Designing a minibinder for a DUF4313 domain-containing protein from Bacteroidales

Target sequence: MNTQLAIIRSKGKEHICYREEECFVDVSYPMVTFTKGEDDFEIVKCDHPSMEETFLYQESRLSIVIEMYHNGWPALSLKDPVTHEIYTVLTVNLEDKAAFSLPDRAFVDINNNPDAMEFLLSNKLAEDTGYRRQSGWVSYPMVTLNLPTFYRLDPHAFSAILNIR

Starting binder sequence: SRRRARRRRRLEKQLDTFKERVNKLKEAFPDSEKAQKLLDKLEATADFLLEKAKSAEEFAENLEEAFKEYIRKVLEEENQ

Predicted complex (target, then binder):
């Protein structure tokens, strides 16, 4: 229990935060804080993860798997919720130096998954940063992940990813 | 006046936290003079935003937006 996370709602916007003694600190933008007794916010109760939630991808109902690449980047996959077989890996690990500064960023593997951007954006799992990184013959898009959503899906796996920071 | 002093300390802590984050980003691009220059400008922008800040919330929002803008610039410069 080295780091405890919480979803904080303030002005209709959600933040995934580290819980500290007197405040909550946004994991992506640590200058964004919510201090008890000073700021107007609520702690979102997330007692039961939405592990059974599935998403329609290429006409299949799949669940999201959240893991971490060797270098600490988020790794997102889709699996069959019944067989537990990996359907596809949505991300690609480009070993970008920015990973050290941006826990909410991921490169989308559009080379193996031509539908991945539409899937992520339409389900509000991510937002397109507009940044692209060339690797081989492919220009890979970078997205900003909706961290509160991923925390709700798998709080333990996501907490492990953030603790390496 | 105690409230005003506490707010000033909170703003200064926000700035210190932000500069620490920028410094980590500088360490990711140690050999890029262009990235270093852009990140120096980001720090100067943060100093300016502190002087204009009317609340901790406004300051945090402006710092977040500045960070997003400048990291996009750094990434574009490094990607050629």
């Amino acid at each position: 229990m080295n780091t405890q996370l919480a979803i904080i709602r303030s002005k209709g916007k959600e933040h995934i935060c580290y819980r500290e003694e007197e405040c909550f600190v946004d994991v992506s933008y640590p200058m964004v804080t919510f201090t008890k007794g000073e700021d107007d916010f609520e702690i979102v109760k997330c007692d039961h993860p939405s592990m059974e939630e599935t998403f329609l991808y290429q006409e299949s109902r799949l669940s999201i798997v959240i893991e971490m690449y060797h270098n600490g980047w988020p790794a997102l996959s889709l699996k069959d919720p019944v067989t537990h077989e990996i359907y596809t890996v949505l991300t690609v690990n480009l070993e970008d130096k920015a990973a050290f500064s941006l826990p909410d960023r991921a490169f989308v593997d559009i080379n193996n998954n031509p539908d991945a951007m539409e899937f992520l954006l339409s389900n509000k799992l991510a937002e397109d940063t507009g940044y692209r990184r060339q690797s081989g013959w492919v220009s890979y898009p970078m997205v900003t992940l909706n961290l509160p959503t991923f925390y709700r899906l798998d709080p333990h796996a996501f907490s492990a990813i953030l603790n390496i920071r | 006046s105690r409230r005003r002093a506490r707010r000033r300390r909170r703003l200064e802590k926000q700035l210190d936290t932000f500069k620490e984050r920028v410094n980590k980003l500088k360490e990711a691009f140690p050999d890029s003079e262009k990235a270093q220059k852009l990140l120096d400008k980001l720090e100067a922008t943060a100093d300016f935003l502190l002087e204009k800040a009317k609340s901790a919330e406004e300051f945090a929002e402006n710092l977040e937006e500045a960070f997003k803008e400048y990291i996009r610039k750094v990434l574009e410069e490094e990607n050629q």

All structures and binding outcomes here are computed predictions, and none has been measured experimentally.

1. The first candidate combines E57R and L63I in binder helix 3, and the modelled interface deteriorates sharply. In the starting design, E57 forms a salt bridge with target K11, while L63 rests against target M31. The candidate has no reliable placement on the target. Arginine facing a lysine suggests repulsion, but the β-branched isoleucine may also contribute.

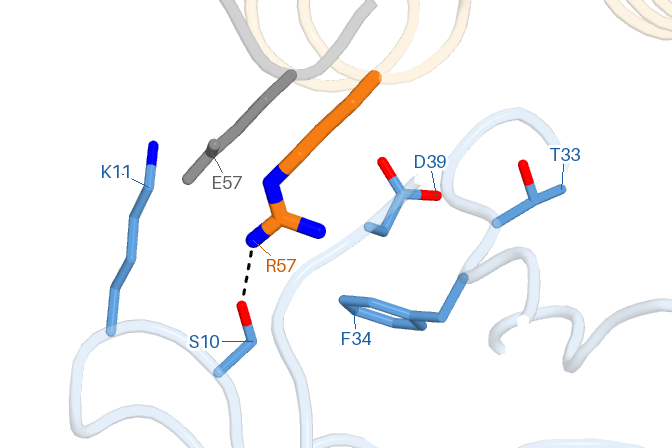
E57R beside target S10, K11, F34 and D39, with the old side chain gray, the new one orange and target residues blue. The close-ups each come from a single predicted structure, whose polar contacts are dashed; the text follows the consensus of the predictions, so the two can differ.

2. Pairing F29Y in a binder loop with L75F in helix 3 brings a predicted loss. Binder F29 only grazes target K97, whereas L75 lies against target A98, Y131 and M142. A rigid ring may fit poorly among these residues, though the candidate's position is too uncertain to show which replacement is responsible.

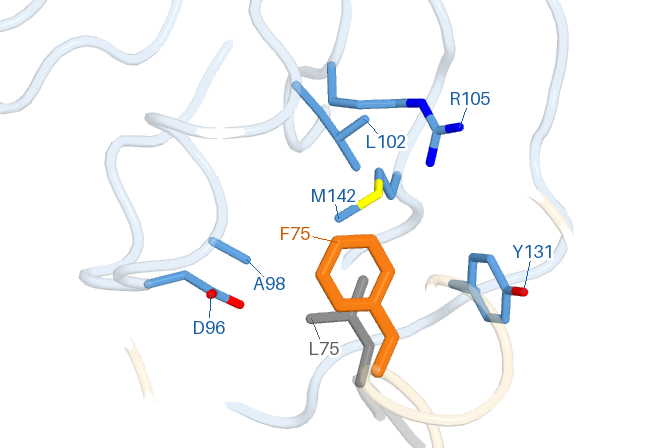
L75F with target A98, L102, Y131 and M142.

3. R72L, in helix 3, is predicted to improve binding. The arginine has no persistent partner, but leucine settles against target Y131, a suitable aromatic surface for a nonpolar side chain. Elsewhere, binder L25 gains contact with target A99 and F100, and binder F29 with F100. This added packing apparently outweighs the loss of binder R21's hydrogen bond to the target S101 backbone and binder A28's contact with target K97. The candidate becomes the incumbent.

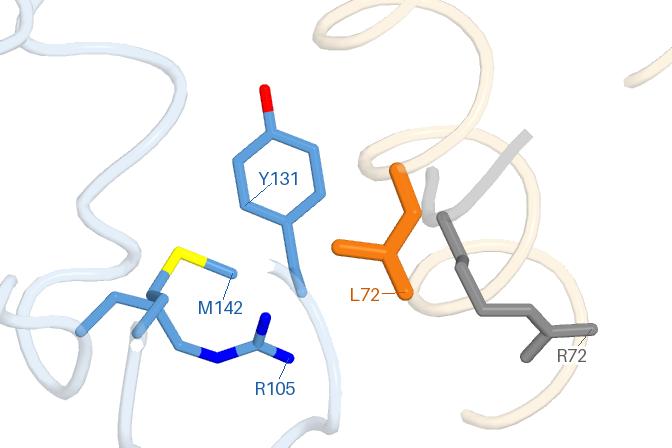
R72L with target R105, Y131 and M142.

4. With E64A, predicted binding is essentially unchanged. Alanine keeps the glutamate's contact with target Y29 but gives up its salt bridge to target K13, and binder E61 loses its pairing with target K11. These ion pairs seem to contribute little, perhaps because water solvates the separated charges well. The incumbent stays.

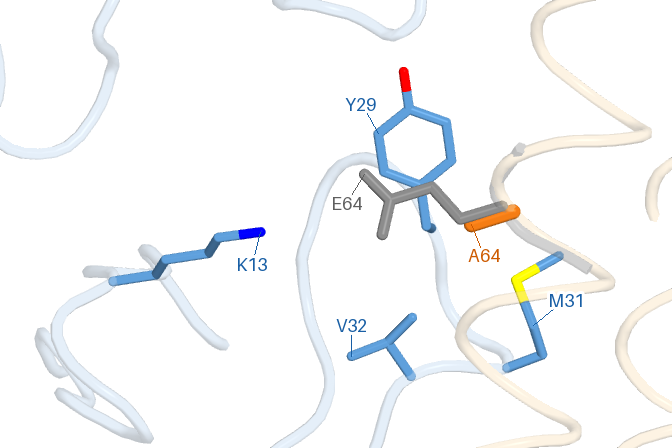
E64A with target K13, Y29, M31 and V32.

5. E57D together with I71M is expected to reduce affinity greatly. In the incumbent, E57 pairs with target K11 and I71 touches target F100; the candidate finds no dependable binding position. Aspartate retains the charge but has less reach, while methionine trades a compact branch for a flexible chain. Either could be the cause.

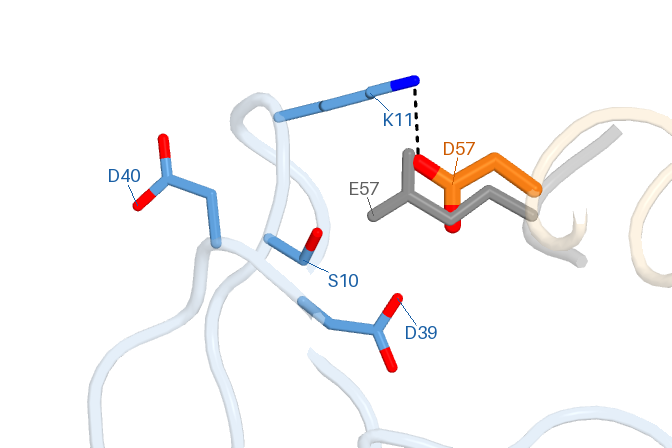
E57D with target S10, K11, D39 and D40.

6. The replacements R10H, L25N, I71K and L75I produce a large predicted loss. Binder R10, in helix 1, hydrogen-bonds to target T33 and forms salt bridges with target E38 and D39, an arrangement that the shorter, mostly neutral histidine is unlikely to reproduce. Binder L25, I71 and L75 all meet target F100, so asparagine and lysine bring polar groups to a nonpolar cluster. With no trustworthy model of the complex, these explanations remain inferences.

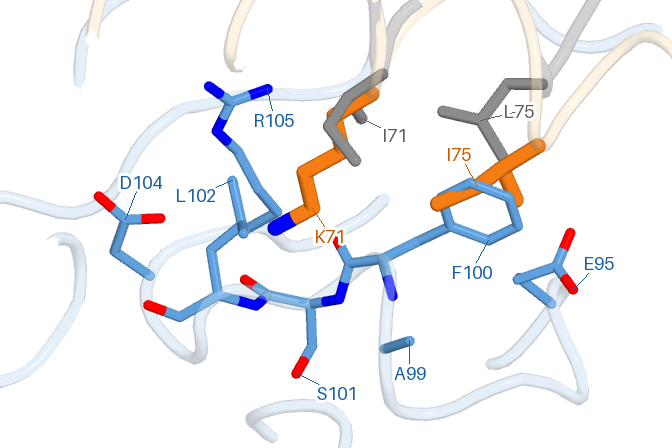
L75I and I71K, laid onto the earlier design's pose, with target A99, F100, L102 and R105.

7. A candidate carrying R10Y, R21N, K68H and L72F is predicted to impair binding severely. Tyrosine cannot supply R10's charge to target E38 and D39. Rings also replace binder K68 against target Y29 and binder L72 against target Y131, while binder R21 has only faint contacts to lose. The candidate cannot be placed with confidence, and the effects cannot be separated.

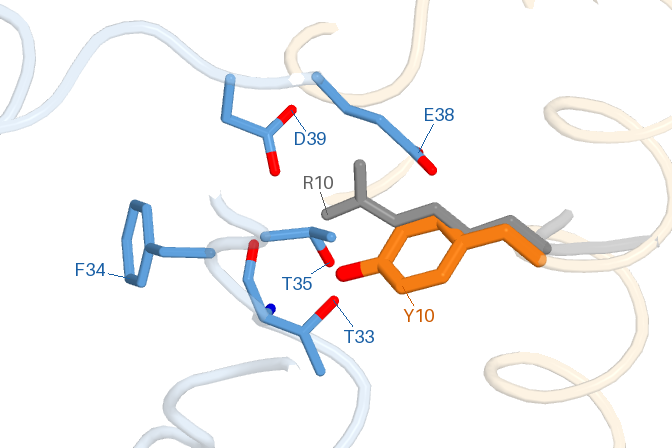
R10Y, laid onto the earlier design's pose, with target T33, T35, E38 and D39.

8. K68L alone is expected to hurt considerably. The lysine lies along target Y29, despite the nearby positive charge of target K13. Leucine contacts target R105 instead, while binder F67 loses Y29 and binder E61 loses its salt bridge to target K11. Packing around Y29 probably matters more than relief from the like charge.

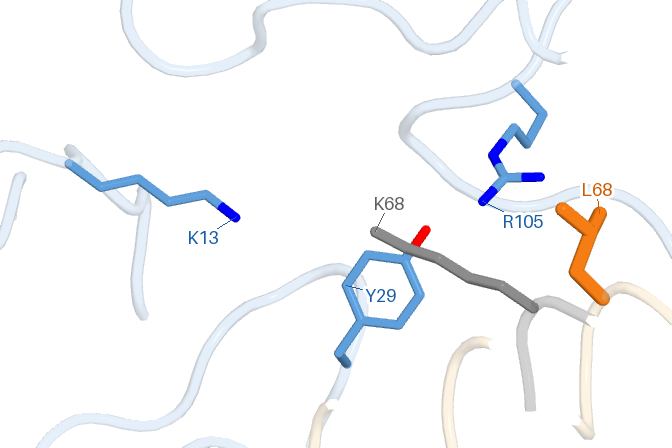
K68L with target K13, Y29 and R105.

9. Under the single replacement E57K, the modelled interface deteriorates drastically. A positive side chain takes the place of the glutamate that pairs with target K11, and no convincing bound arrangement remains. Charge reversal here is thus enough for a large predicted loss, which supports the same reading of E57R in the first candidate.

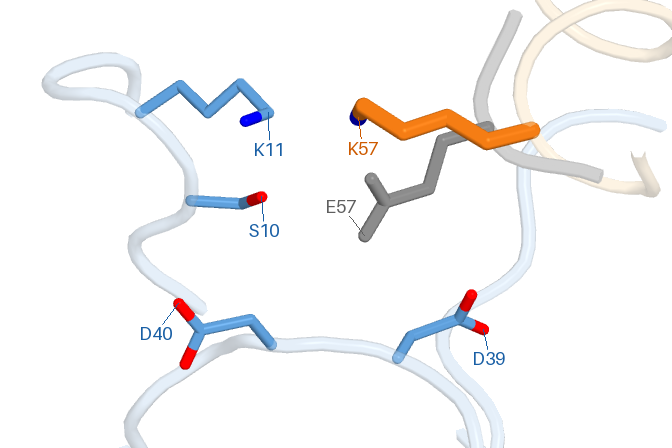
E57K with target S10, K11, D39 and D40.

10. Q14Y and E64W together give a steep predicted loss, leaving the binder's position unresolved. Q14, in helix 1, hydrogen-bonds to the backbone of target M31, and E64 meets target K13 and Y29. Since alanine is tolerated at binder position 64, the missing salt bridge is an unlikely explanation. Crowding by either ring, or loss of the glutamine's hydrogen bond, is more plausible.

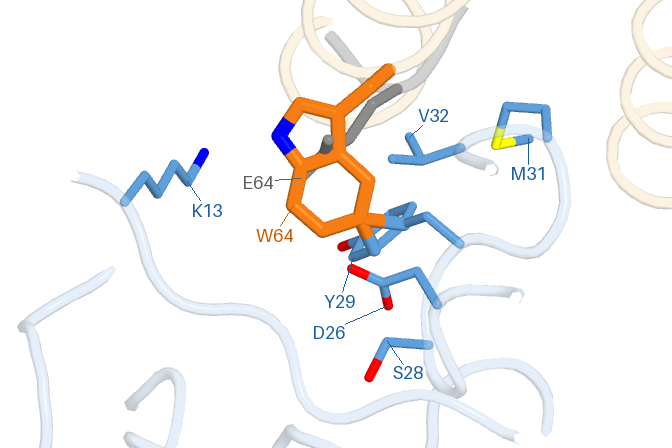
E64W with target K13, Y29, M31 and V32.

11. Combining E64K with F67L is expected to enhance affinity greatly. Both helix 3 positions keep their contact with target Y29, although position 64 gives up its salt bridge to target K13 and position 67 no longer reaches target L102. Binder A28 regains target K97, while binder R6 and E61 lose salt bridges to target E38 and K11, respectively. Lysine's long chain and the smaller leucine may fit better around Y29, but the contacts do not explain so large a predicted gain. Both replacements enter the incumbent.

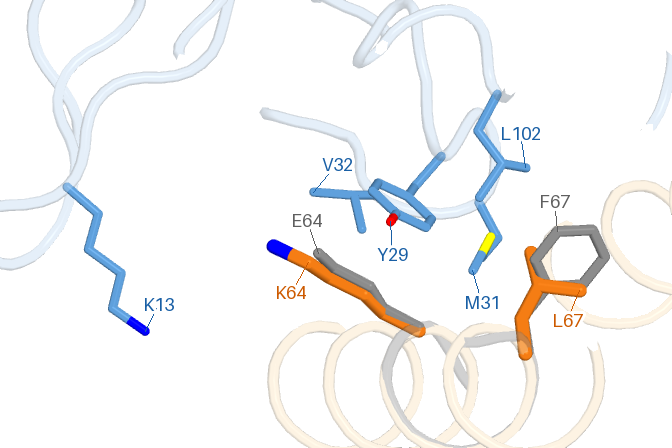
E64K and F67L with target K13, Y29, V32 and L102.

12. With R21L, L25F, I71L and E76P, the modelled interface deteriorates markedly. Binder F25 keeps target F100 and exchanges A99 for L102, while binder positions 21 and 71 both lose L102. Proline barely reaches target Y131, which the glutamate contacts, and may distort helix 3. Binder F29 and V74 also lose target F100, and binder K68 loses target Y29. The larger ring may displace its neighbours, though no replacement is isolated.

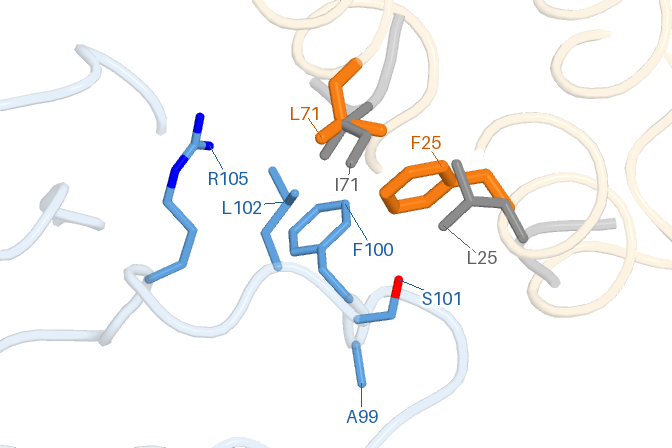
L25F and I71L with target A99, F100 and L102.

13. R10N paired with N79Y is predicted to impair binding substantially. Near the end of helix 3, tyrosine turns slight contacts into a hydrogen bond with target E95 and packing against E95 and R133. Asparagine at binder position 10, however, merely brushes target E38, abandoning the hydrogen bonds to T33 and the salt bridges to E38 and D39. The arginine's network is probably worth more than the tyrosine adds.

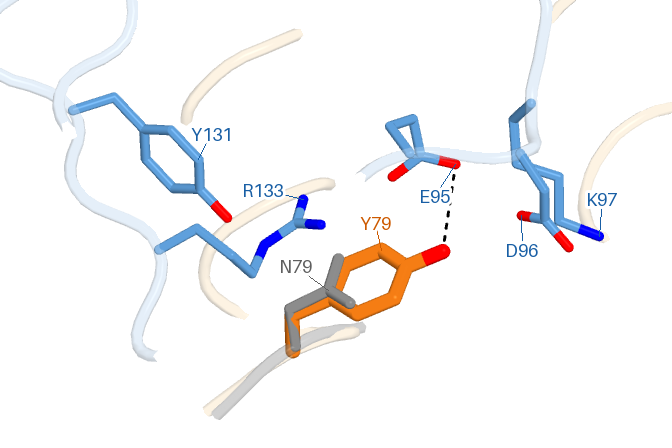
N79Y with target E95, K97, Y131 and R133.

14. L25K, F29S, E57D and L67M are jointly expected to hurt badly. Lysine and serine replace nonpolar side chains that cover target F100, aspartate again shortens the partner of target K11, and methionine alters the surface facing target Y29. No credible placement emerges to distinguish among these possible causes.

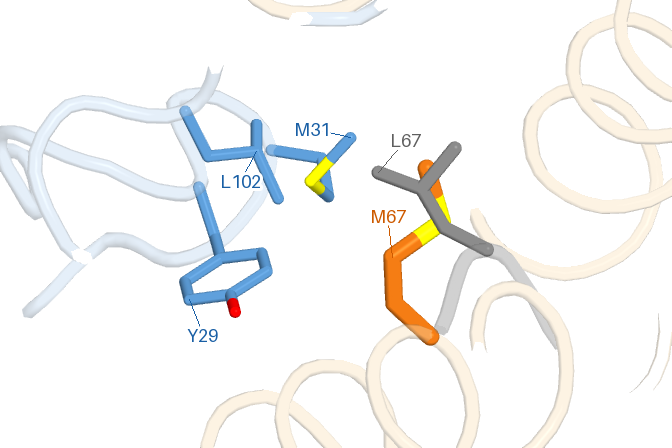
L67M with target Y29, M31 and L102.

15. The set R21E, A60G, I71V and L75M yields a predicted gain. Binder M75 keeps target F100 and Y131 and extends to F107 and M142, although the backbone hydrogen bond to Y131 is lost. Its flexible chain may suit this nonpolar surface. The smaller binder V71 retains target F100 and L102, binder position 21 shifts from target L102 to P30, and G60 largely releases target V32, which binder K64 now touches. Binder E57 exchanges its K11 salt bridge for a hydrogen bond to target S10 and packing on F34, while binder A28 loses its packing on target K97. The four replacements share the credit and pass into the incumbent.

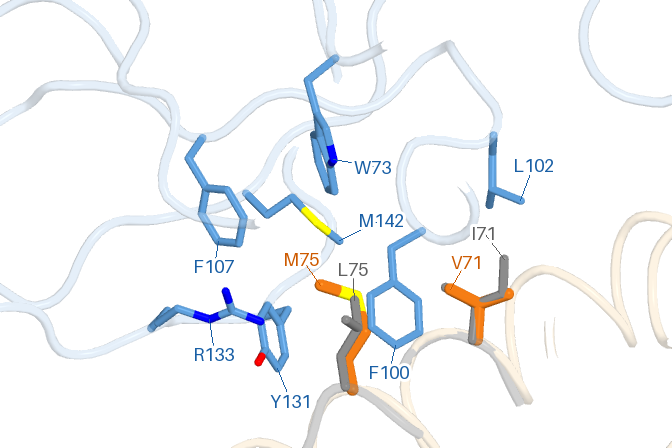
L75M and I71V with target F100, L102, F107, Y131 and M142.

16. Q14H, E21L, K68E and V74A bring a heavy predicted loss. Binder H14 keeps the hydrogen bond to the target M31 backbone and adds one to T33, while binder E68 forms a salt bridge with target R105. Yet position 68 leaves target Y29, L21 leaves target P30, and A74 no longer reaches target F100. Binder R10 also loses its bonds to target T33 and D39, possibly through competition from the histidine. The new polar contacts apparently fail to compensate.

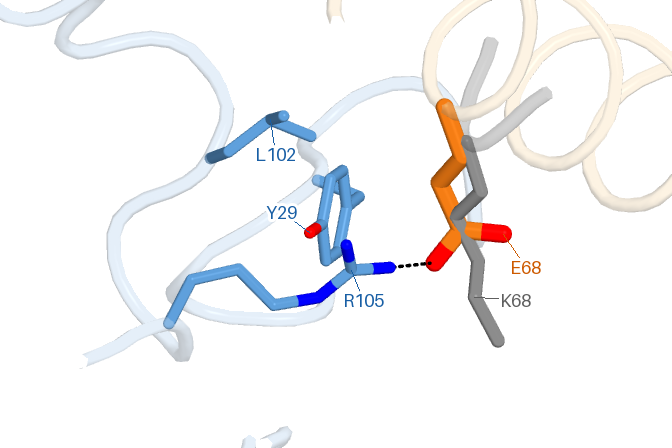
K68E with target Y29, L102 and R105.

The best design overall is candidate 15, which carries R21E, A60G, E64K, F67L, I71V, R72L and L75M. Its interface is modelled with confidence, and it is predicted to bind far better than the starting design.

Final binder sequence: SRRRARRRRRLEKQLDTFKEEVNKLKEAFPDSEKAQKLLDKLEATADFLLEKAKSAEEFGENLKEALKEYVLKVMEEENQ

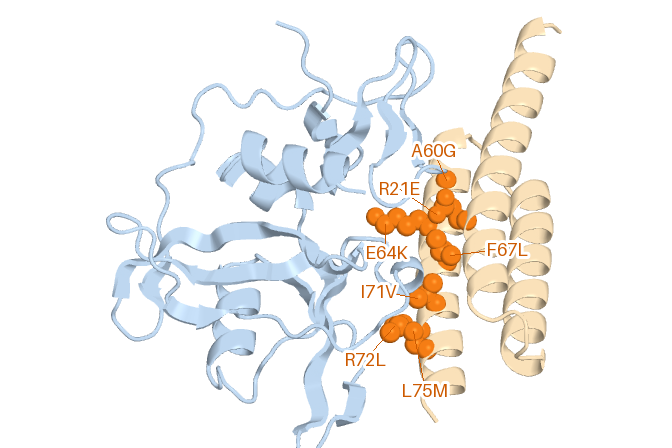
The final complex, with the target pale blue, the binder pale orange and side chains that differ from the start shown as orange spheres.

The predictions favor a broad nonpolar contact flanked by specific polar groups. Binder L25, F29, V71, V74 and M75 gather around target F100, with L72 against target Y131 and M75 extending to F107 and M142. Target Y29 is best served by the lysines at binder positions 64 and 68 and a leucine at 67, while binder T17, F18 and L63 cover target M31. Among polar contacts, the models favor arginine at binder position 10 for target T33, E38 and D39, glutamine at 14 for the M31 backbone, and glutamate at 57 beside target S10 and K11.

The clearest things to avoid are a positive charge at binder position 57 and leucine at 68. Replacing R10, shortening E57, adding polar groups or larger rings around target F100, and placing proline in helix 3 are also disfavored, though only in combination with other replacements. Extra salt bridges alone are a poor guide to predicted affinity, especially when they come at the expense of packing.